# Antibody replacements against a phage tail assembly protein

The target, whose residues carry no prefix, is a Burkholderiaceae phage tail assembly protein, possibly one domain of it: MNQPDEKTIPLRKPVKLGSGESEVVYDKLPLREPTAGELDKATSTGGSNIGIGITLIHLVSGLPKSAVEKLSQRDFAEANEYLAGFTDDGPTASAT

The starting antibody Fv, numbered sequentially along its heavy (H:) and light (L:) chains, is: VH: QVQLVQSGAEVKKPGASVKVSCKASGYTFTRSYMHWVRQAPGQGLEWIGKIRTDTDATHFNQKFEDRATLTVDRSTSTVYMELSSLRSEDTAVYYCAKSYKMRFDYWGQGTTVTVSS VL: DIQMTQSPSSLSASVGDRVTITCRTSGNVLIRPAWYQQKPGKAPKLLIYNADTLADAVPSRFSGSGSGTDYTLTISSLQPEDFATYYCQHGGWGTSTFGGGTKVEIK

Every structure and effect here is predicted, and none is measured.

## Mutant 1

Problem: R to Y at position H:31, D to S at H:105 and N to F at L:50: predicted gain, loss or wash?

Solution: A wash. L:F50 and L:R32 now rest against E81, but the H:R103 salt bridge to E81 and the H:R52 hydrogen bond to T87 disappear. These changes may cancel.

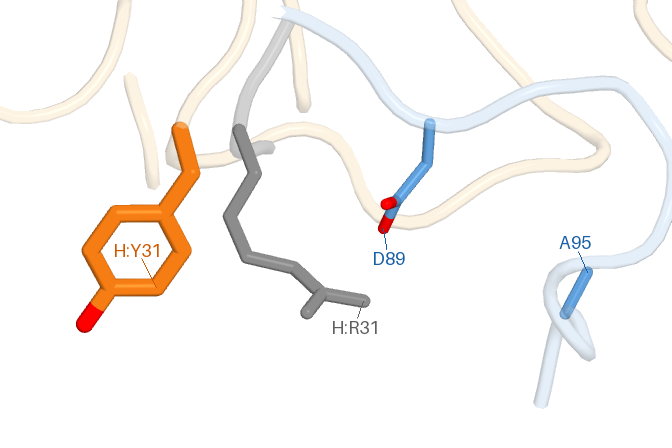
R to Y at H:31 near D89 and A95, with old side chains gray, new ones orange and target residues blue. Here and below, any dashes link polar atoms that lie close in one sampled model; some don't hold up in repeat predictions, and the text doesn't count them.

## Mutant 2

Problem: Could you tell me whether R to G at position H:31, Y to H at H:33 and I to V at L:31 improve predicted affinity?

Solution: No, it drops. In CDR-H1, H:H33 adds a hydrogen bond to D88, while L:V31 still meets N80. H:R52 loses its bond to T87, but so it does in mutant 1, leaving the drop unexplained.

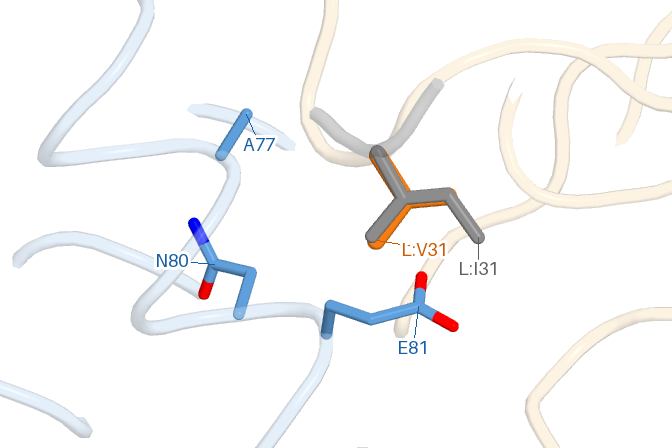
I to V at L:31 beside A77, N80 and E81.

## Mutant 3

Problem: With D to E at position H:105, I to L at L:31 and G to N at L:92, is the modelled complex more or less stable?

Solution: Less stable. L:L31 extends its reach to E81 and A84, and L:N92 leans on N49. However, the binder shifts, and the heavy chain loses contacts with A84, G90 and P91.

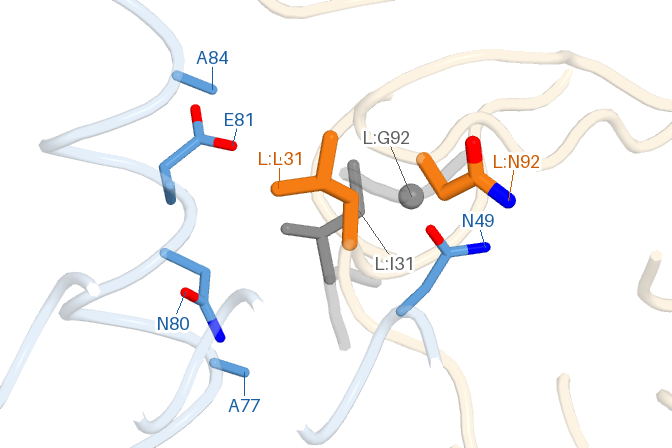
I to L at L:31 and G to N at L:92, with N49, N80, E81 and A84.

## Mutant 4

Problem: Quick check on K to Y at position H:101 and G to F at L:94: predicted gain, loss or wash?

Solution: A loss. H:Y101 trades A84 for Q3 and E81. L:F94 reaches T43 and I52 but gives up the backbone hydrogen bond to N49. L:R32 also ends up near R74, where like charges may repel.

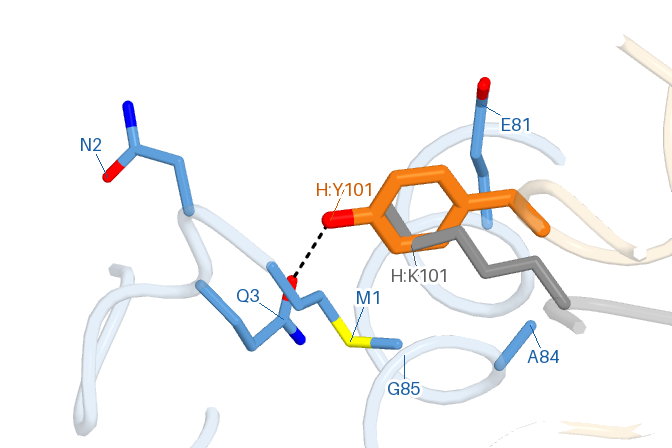
K to Y at H:101 near Q3, E81, A84 and G85.

## Mutant 5

Problem: Do R to I at position H:52, K to P at H:101 and Y to K at H:106 improve predicted affinity?

Solution: No, it drops sharply. The original residues contact T87, A84, G85 and P91, but the mutant cannot be placed reliably. Isoleucine cannot make arginine's side-chain hydrogen bond, and proline may distort CDR-H3, though no single cause is established.

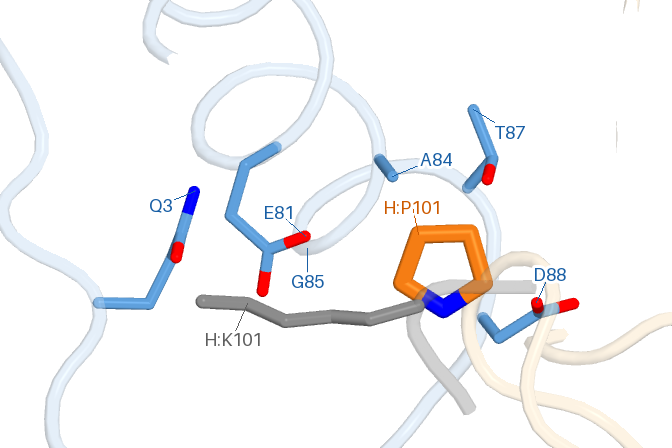
K to P at H:101, laid onto the earlier pose near A84 and G85.

## Mutant 6

Problem: If L to V goes in at position L:30, is the modelled complex more or less stable?

Solution: More stable, making this the running best. In CDR-L1, leucine lies against I50, F76 and N80. Valine drops F76, picks up N49 and forms a backbone hydrogen bond to N80. The shorter side chain probably lets the loop settle closer to these helical residues.

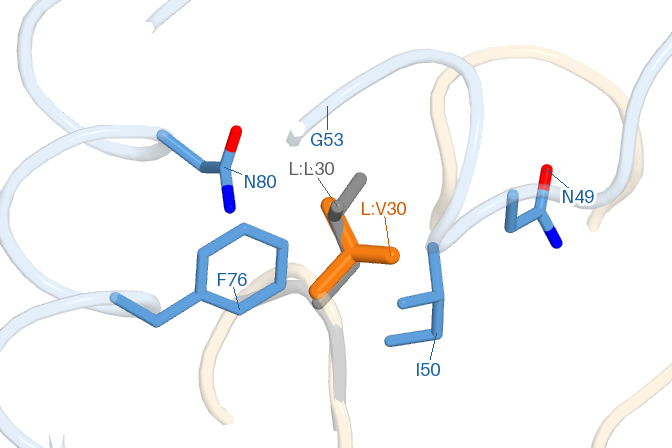
L to V at L:30 among N49, I50, F76 and N80.

## Mutant 7

Problem: I to V at position L:31 and R to L at L:32: predicted gain, loss or wash?

Solution: A gain, and both join the running best. L:V31 keeps N80 and E81, while L:L32 covers Q73 and A77, the latter only grazed by arginine. L:G68 replaces L:N28 as Q73's hydrogen-bond partner. A nonpolar side chain may suit the surface near A77 and positive R74, but neither replacement is tested alone.

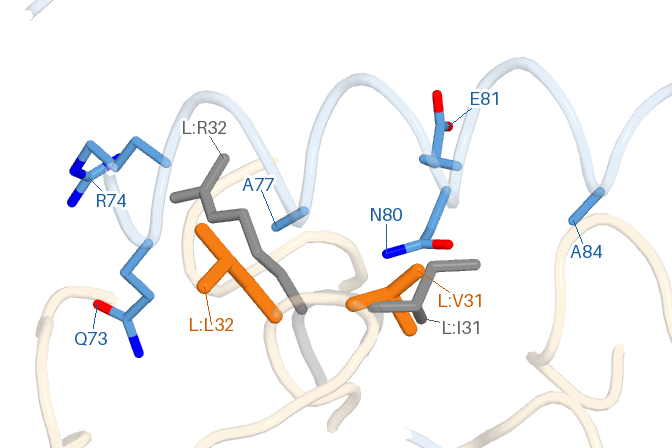
I to V at L:31 and R to L at L:32, along Q73, A77, N80 and E81.

## Mutant 8

Problem: Could you tell me whether Y to W at position H:33 improves predicted affinity?

Solution: No, it is steady. Tyrosine's backbone hydrogen bond to D88 goes, and tryptophan only brushes T87 and D88. The larger ring seems to find little to grip.

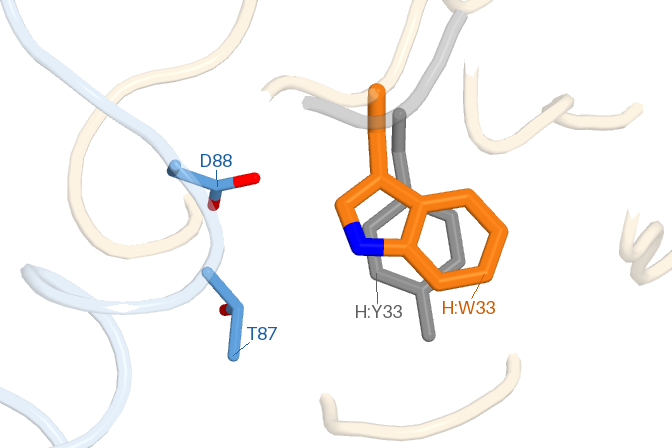
Y to W at H:33 beside T87 and D88.

## Mutant 9

Problem: With M to F at position H:102, is the modelled complex more or less stable?

Solution: About equally stable. This CDR-H3 residue keeps A84 and adds N80, but L:W93 loses its packing against N80 and L:T95 loses a bond to N49. The ring appears to redistribute contact without adding much.

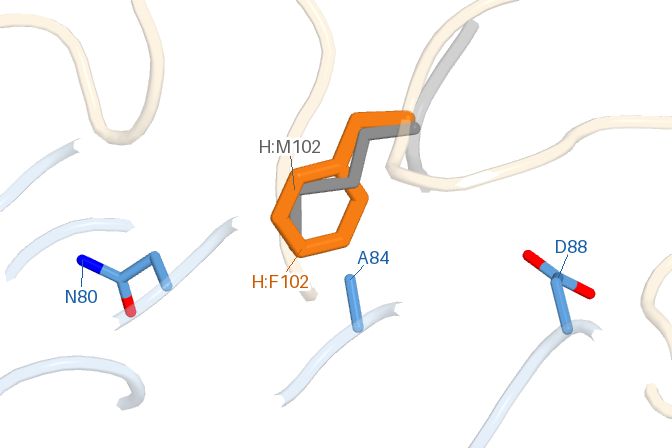
M to F at H:102 near N80 and A84.

## Mutant 10

Problem: Quick check on W to Y at position L:93: predicted gain, loss or wash?

Solution: A loss. This CDR-L3 tryptophan spans I52, L56, N80, L83, A84 and T87. Tyrosine keeps the hydrogen bonds to N49 and N80 and adds G53, but misses L83, A84 and T87. One ring is probably too small for this largely nonpolar patch between helices.

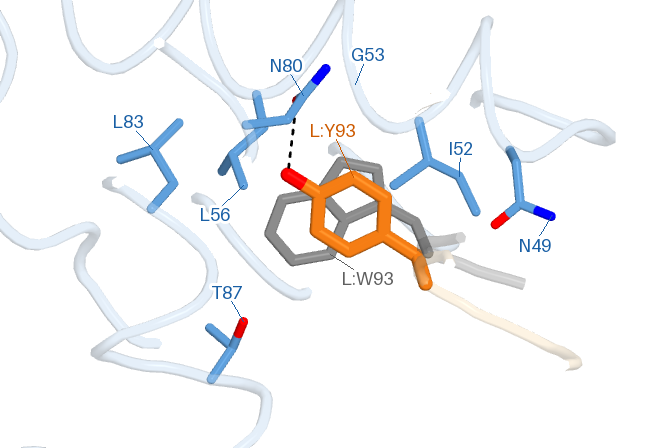
W to Y at L:93 among I52, L56, N80 and L83.

## Mutant 11

Problem: Does Y to M at position H:33 improve predicted affinity?

Solution: No, it holds steady. The backbone bond to D88 survives, although H:R52 lets go of T87. With tyrosine, tryptophan and methionine faring alike, this position seems tolerant.

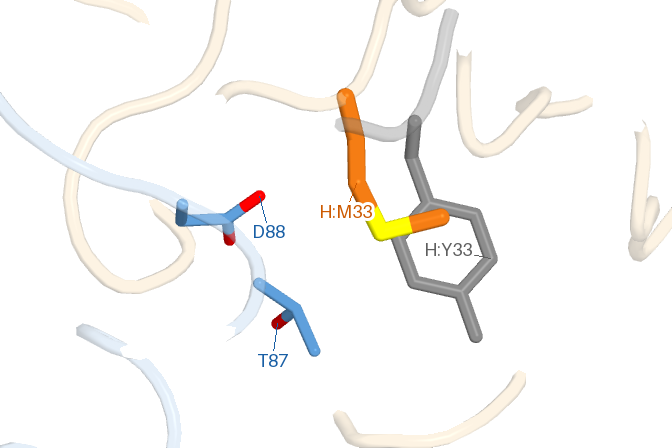
Y to M at H:33 beside T87 and D88.

## Mutant 12

Problem: If V to Y goes in at position L:30, is the modelled complex more or less stable?

Solution: Much less stable. Tyrosine keeps the backbone bond to N80 but packs against F76 instead of N80, and L:W93 loses its backbone bond to N49. Valine beats both leucine and tyrosine, suggesting that space here is tight.

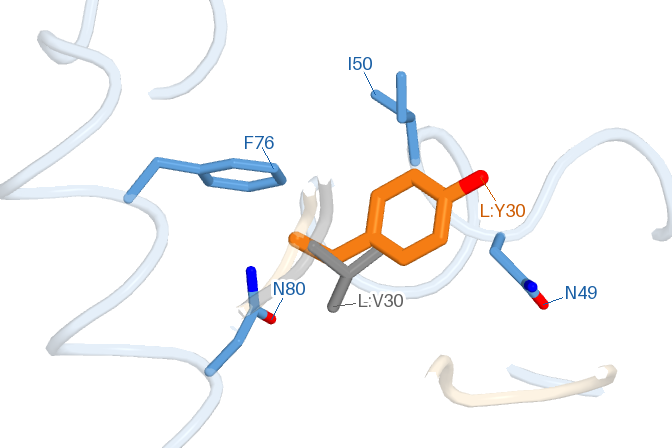
V to Y at L:30 among N49, I50, F76 and N80.

## Mutant 13

Problem: Y to L at position H:106, W to A at L:93 and G to P at L:94: predicted gain, loss or wash?

Solution: A large loss. L:A93 retains only its backbone bond to N49, leaving tryptophan's patch uncovered. L:P94, which has no backbone NH, loses its N49 bond, as does the L:T95 backbone. H:L106 moves from P91 to T92. The missing tryptophan probably matters, but the effects cannot be separated.

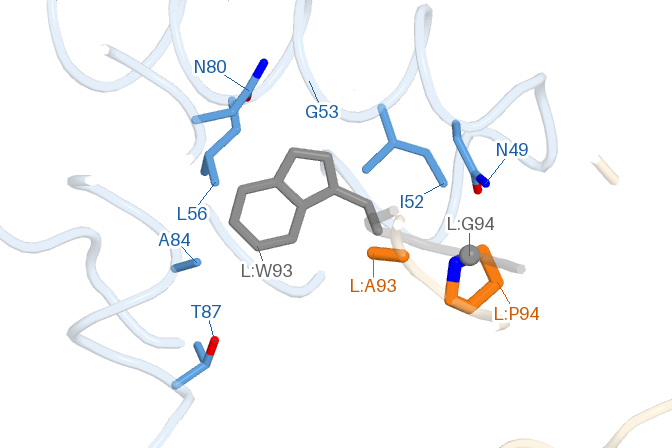
W to A at L:93 and G to P at L:94, with N49, I52, L56 and N80.

## Mutant 14

Problem: Could you tell me whether M to F at position H:102 and T to S at L:95 improve predicted affinity?

Solution: No, it is steady. H:F102 again meets N80 and A84, and L:S95 holds N49 through the backbone alone. Threonine's additional bond also vanishes in mutant 9, so it appears dispensable.

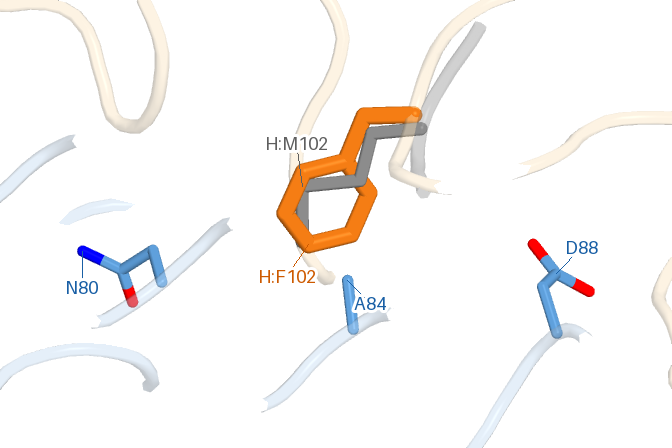
M to F at H:102 next to N80 and A84.

## Mutant 15

Problem: With R to K at position H:31 and G to D at L:92, is the modelled complex more or less stable?

Solution: Much less stable. In the running best, H:R31 holds D89 through a salt bridge and a backbone bond, and lysine keeps neither despite its charge. L:D92 bonds to N49, but the binder shifts and H:K98 also releases D89.

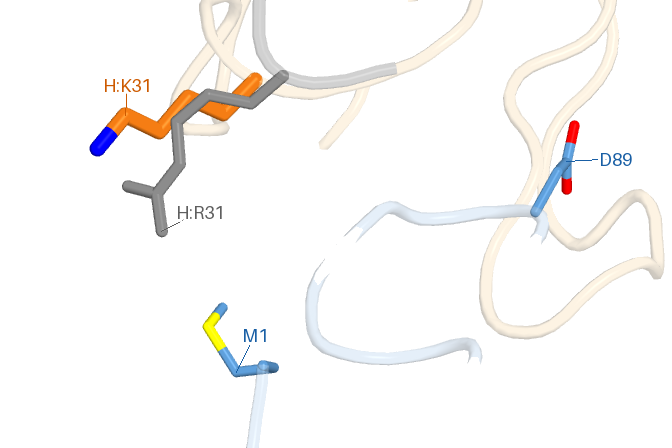
R to K at H:31 near M1 and D89.

## Mutant 16

Problem: Y to W at position H:33, A to E at H:57 and G to A at L:94: predicted gain, loss or wash?

Solution: A gain, and all three enter the running best. H:W33 and L:A94 preserve the backbone bonds to D88 and N49, H:E57 in CDR-H2 just grazes T43, and L:W93 adds G53. Alanine might steady CDR-L3, but the contacts explain little, and H:W33 alone is a wash.

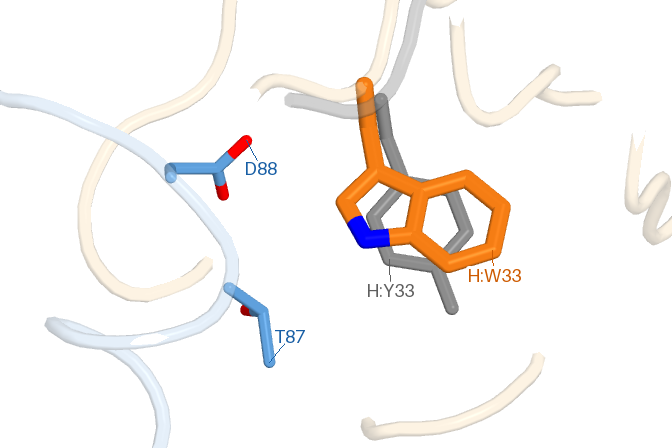
Y to W at H:33 next to T87 and D88.

## Mutant 17

Problem: Do V to Q at position L:29 and G to N at L:92 improve predicted affinity?

Solution: No, it falls steeply. L:Q29, like valine, hardly meets the target, while L:N92 presses on N49. The binder shifts, and new contacts with T87 and D89 replace the bonds from H:R31 to D89, H:W33 to D88 and H:R52 to T87.

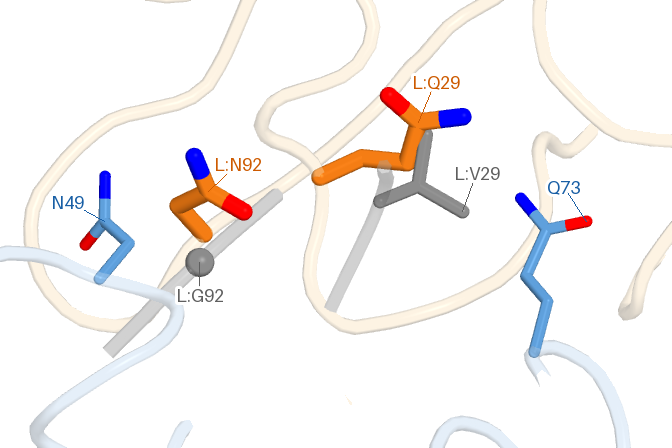
V to Q at L:29 and G to N at L:92, with N49 and Q73.

## Mutant 18

Problem: With S to V at position H:32, R to K at H:52 and G to K at L:92, is the modelled complex more or less stable?

Solution: Much less stable. H:V32 only skims D88, H:K52 loses arginine's bond to T87, and L:K92 pushes against N49. Every mutant with a side chain at L:92 shifts and fares worse, suggesting that only glycine fits, though other replacements always accompany it.

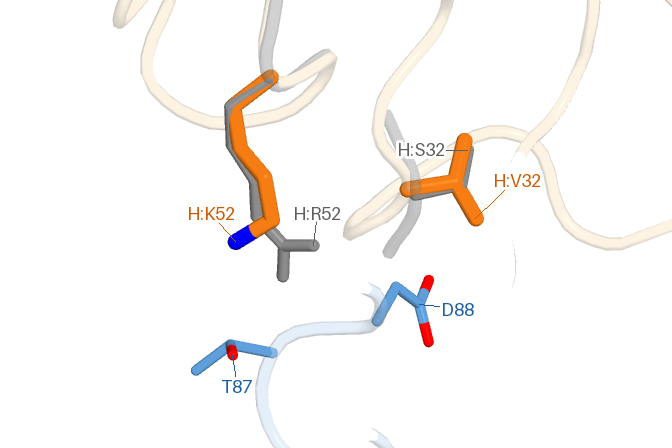
R to K at H:52 and S to V at H:32 near T87 and D88, with the old binder laid onto the new pose.

## What the target wants

The overall best is mutant 16, which carries forward mutants 6 and 7 and is predicted to bind far better than the start: VH: QVQLVQSGAEVKKPGASVKVSCKASGYTFTRSWMHWVRQAPGQGLEWIGKIRTDTDETHFNQKFEDRATLTVDRSTSTVYMELSSLRSEDTAVYYCAKSYKMRFDYWGQGTTVTVSS VL: DIQMTQSPSSLSASVGDRVTITCRTSGNVVVLPAWYQQKPGKAPKLLIYNADTLADAVPSRFSGSGSGTDYTLTISSLQPEDFATYYCQHGGWATSTFGGGTKVEIK

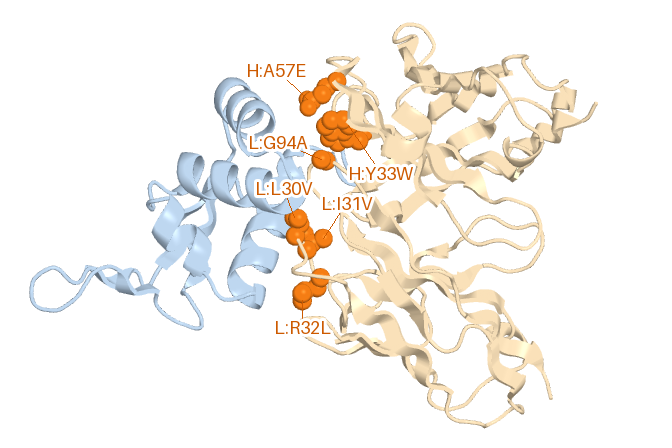
The final complex, with the target pale blue, the binder pale orange and changed side chains as orange spheres.

On the target's helices, the predictions favor tryptophan at L:93 to cover I52, L56, L83 and A84, with the backbone of L:93 to L:95 bonding to N49. They favor compact valine at L:30 and, as a pair, L:V31 and L:L32 along A77, N80 and E81. Positive H:K101 and H:R103 complement E81.

Around T87 and the acidic loop that follows, the favored design keeps hydrogen bonds from H:R52 to T87, H:S99 to D88, and H:R31 and H:K98 to D89. H:Y100 and H:Y106 lay their rings along D88 to P91. H:33 and H:102 tolerate the large side chains tried alone.

The predictions argue against bulk at L:30 and anything smaller than tryptophan at L:93. Less certainly, since these come only in combination, they disfavor replacing L:G92 or H:R52 and putting proline at H:101 or L:94.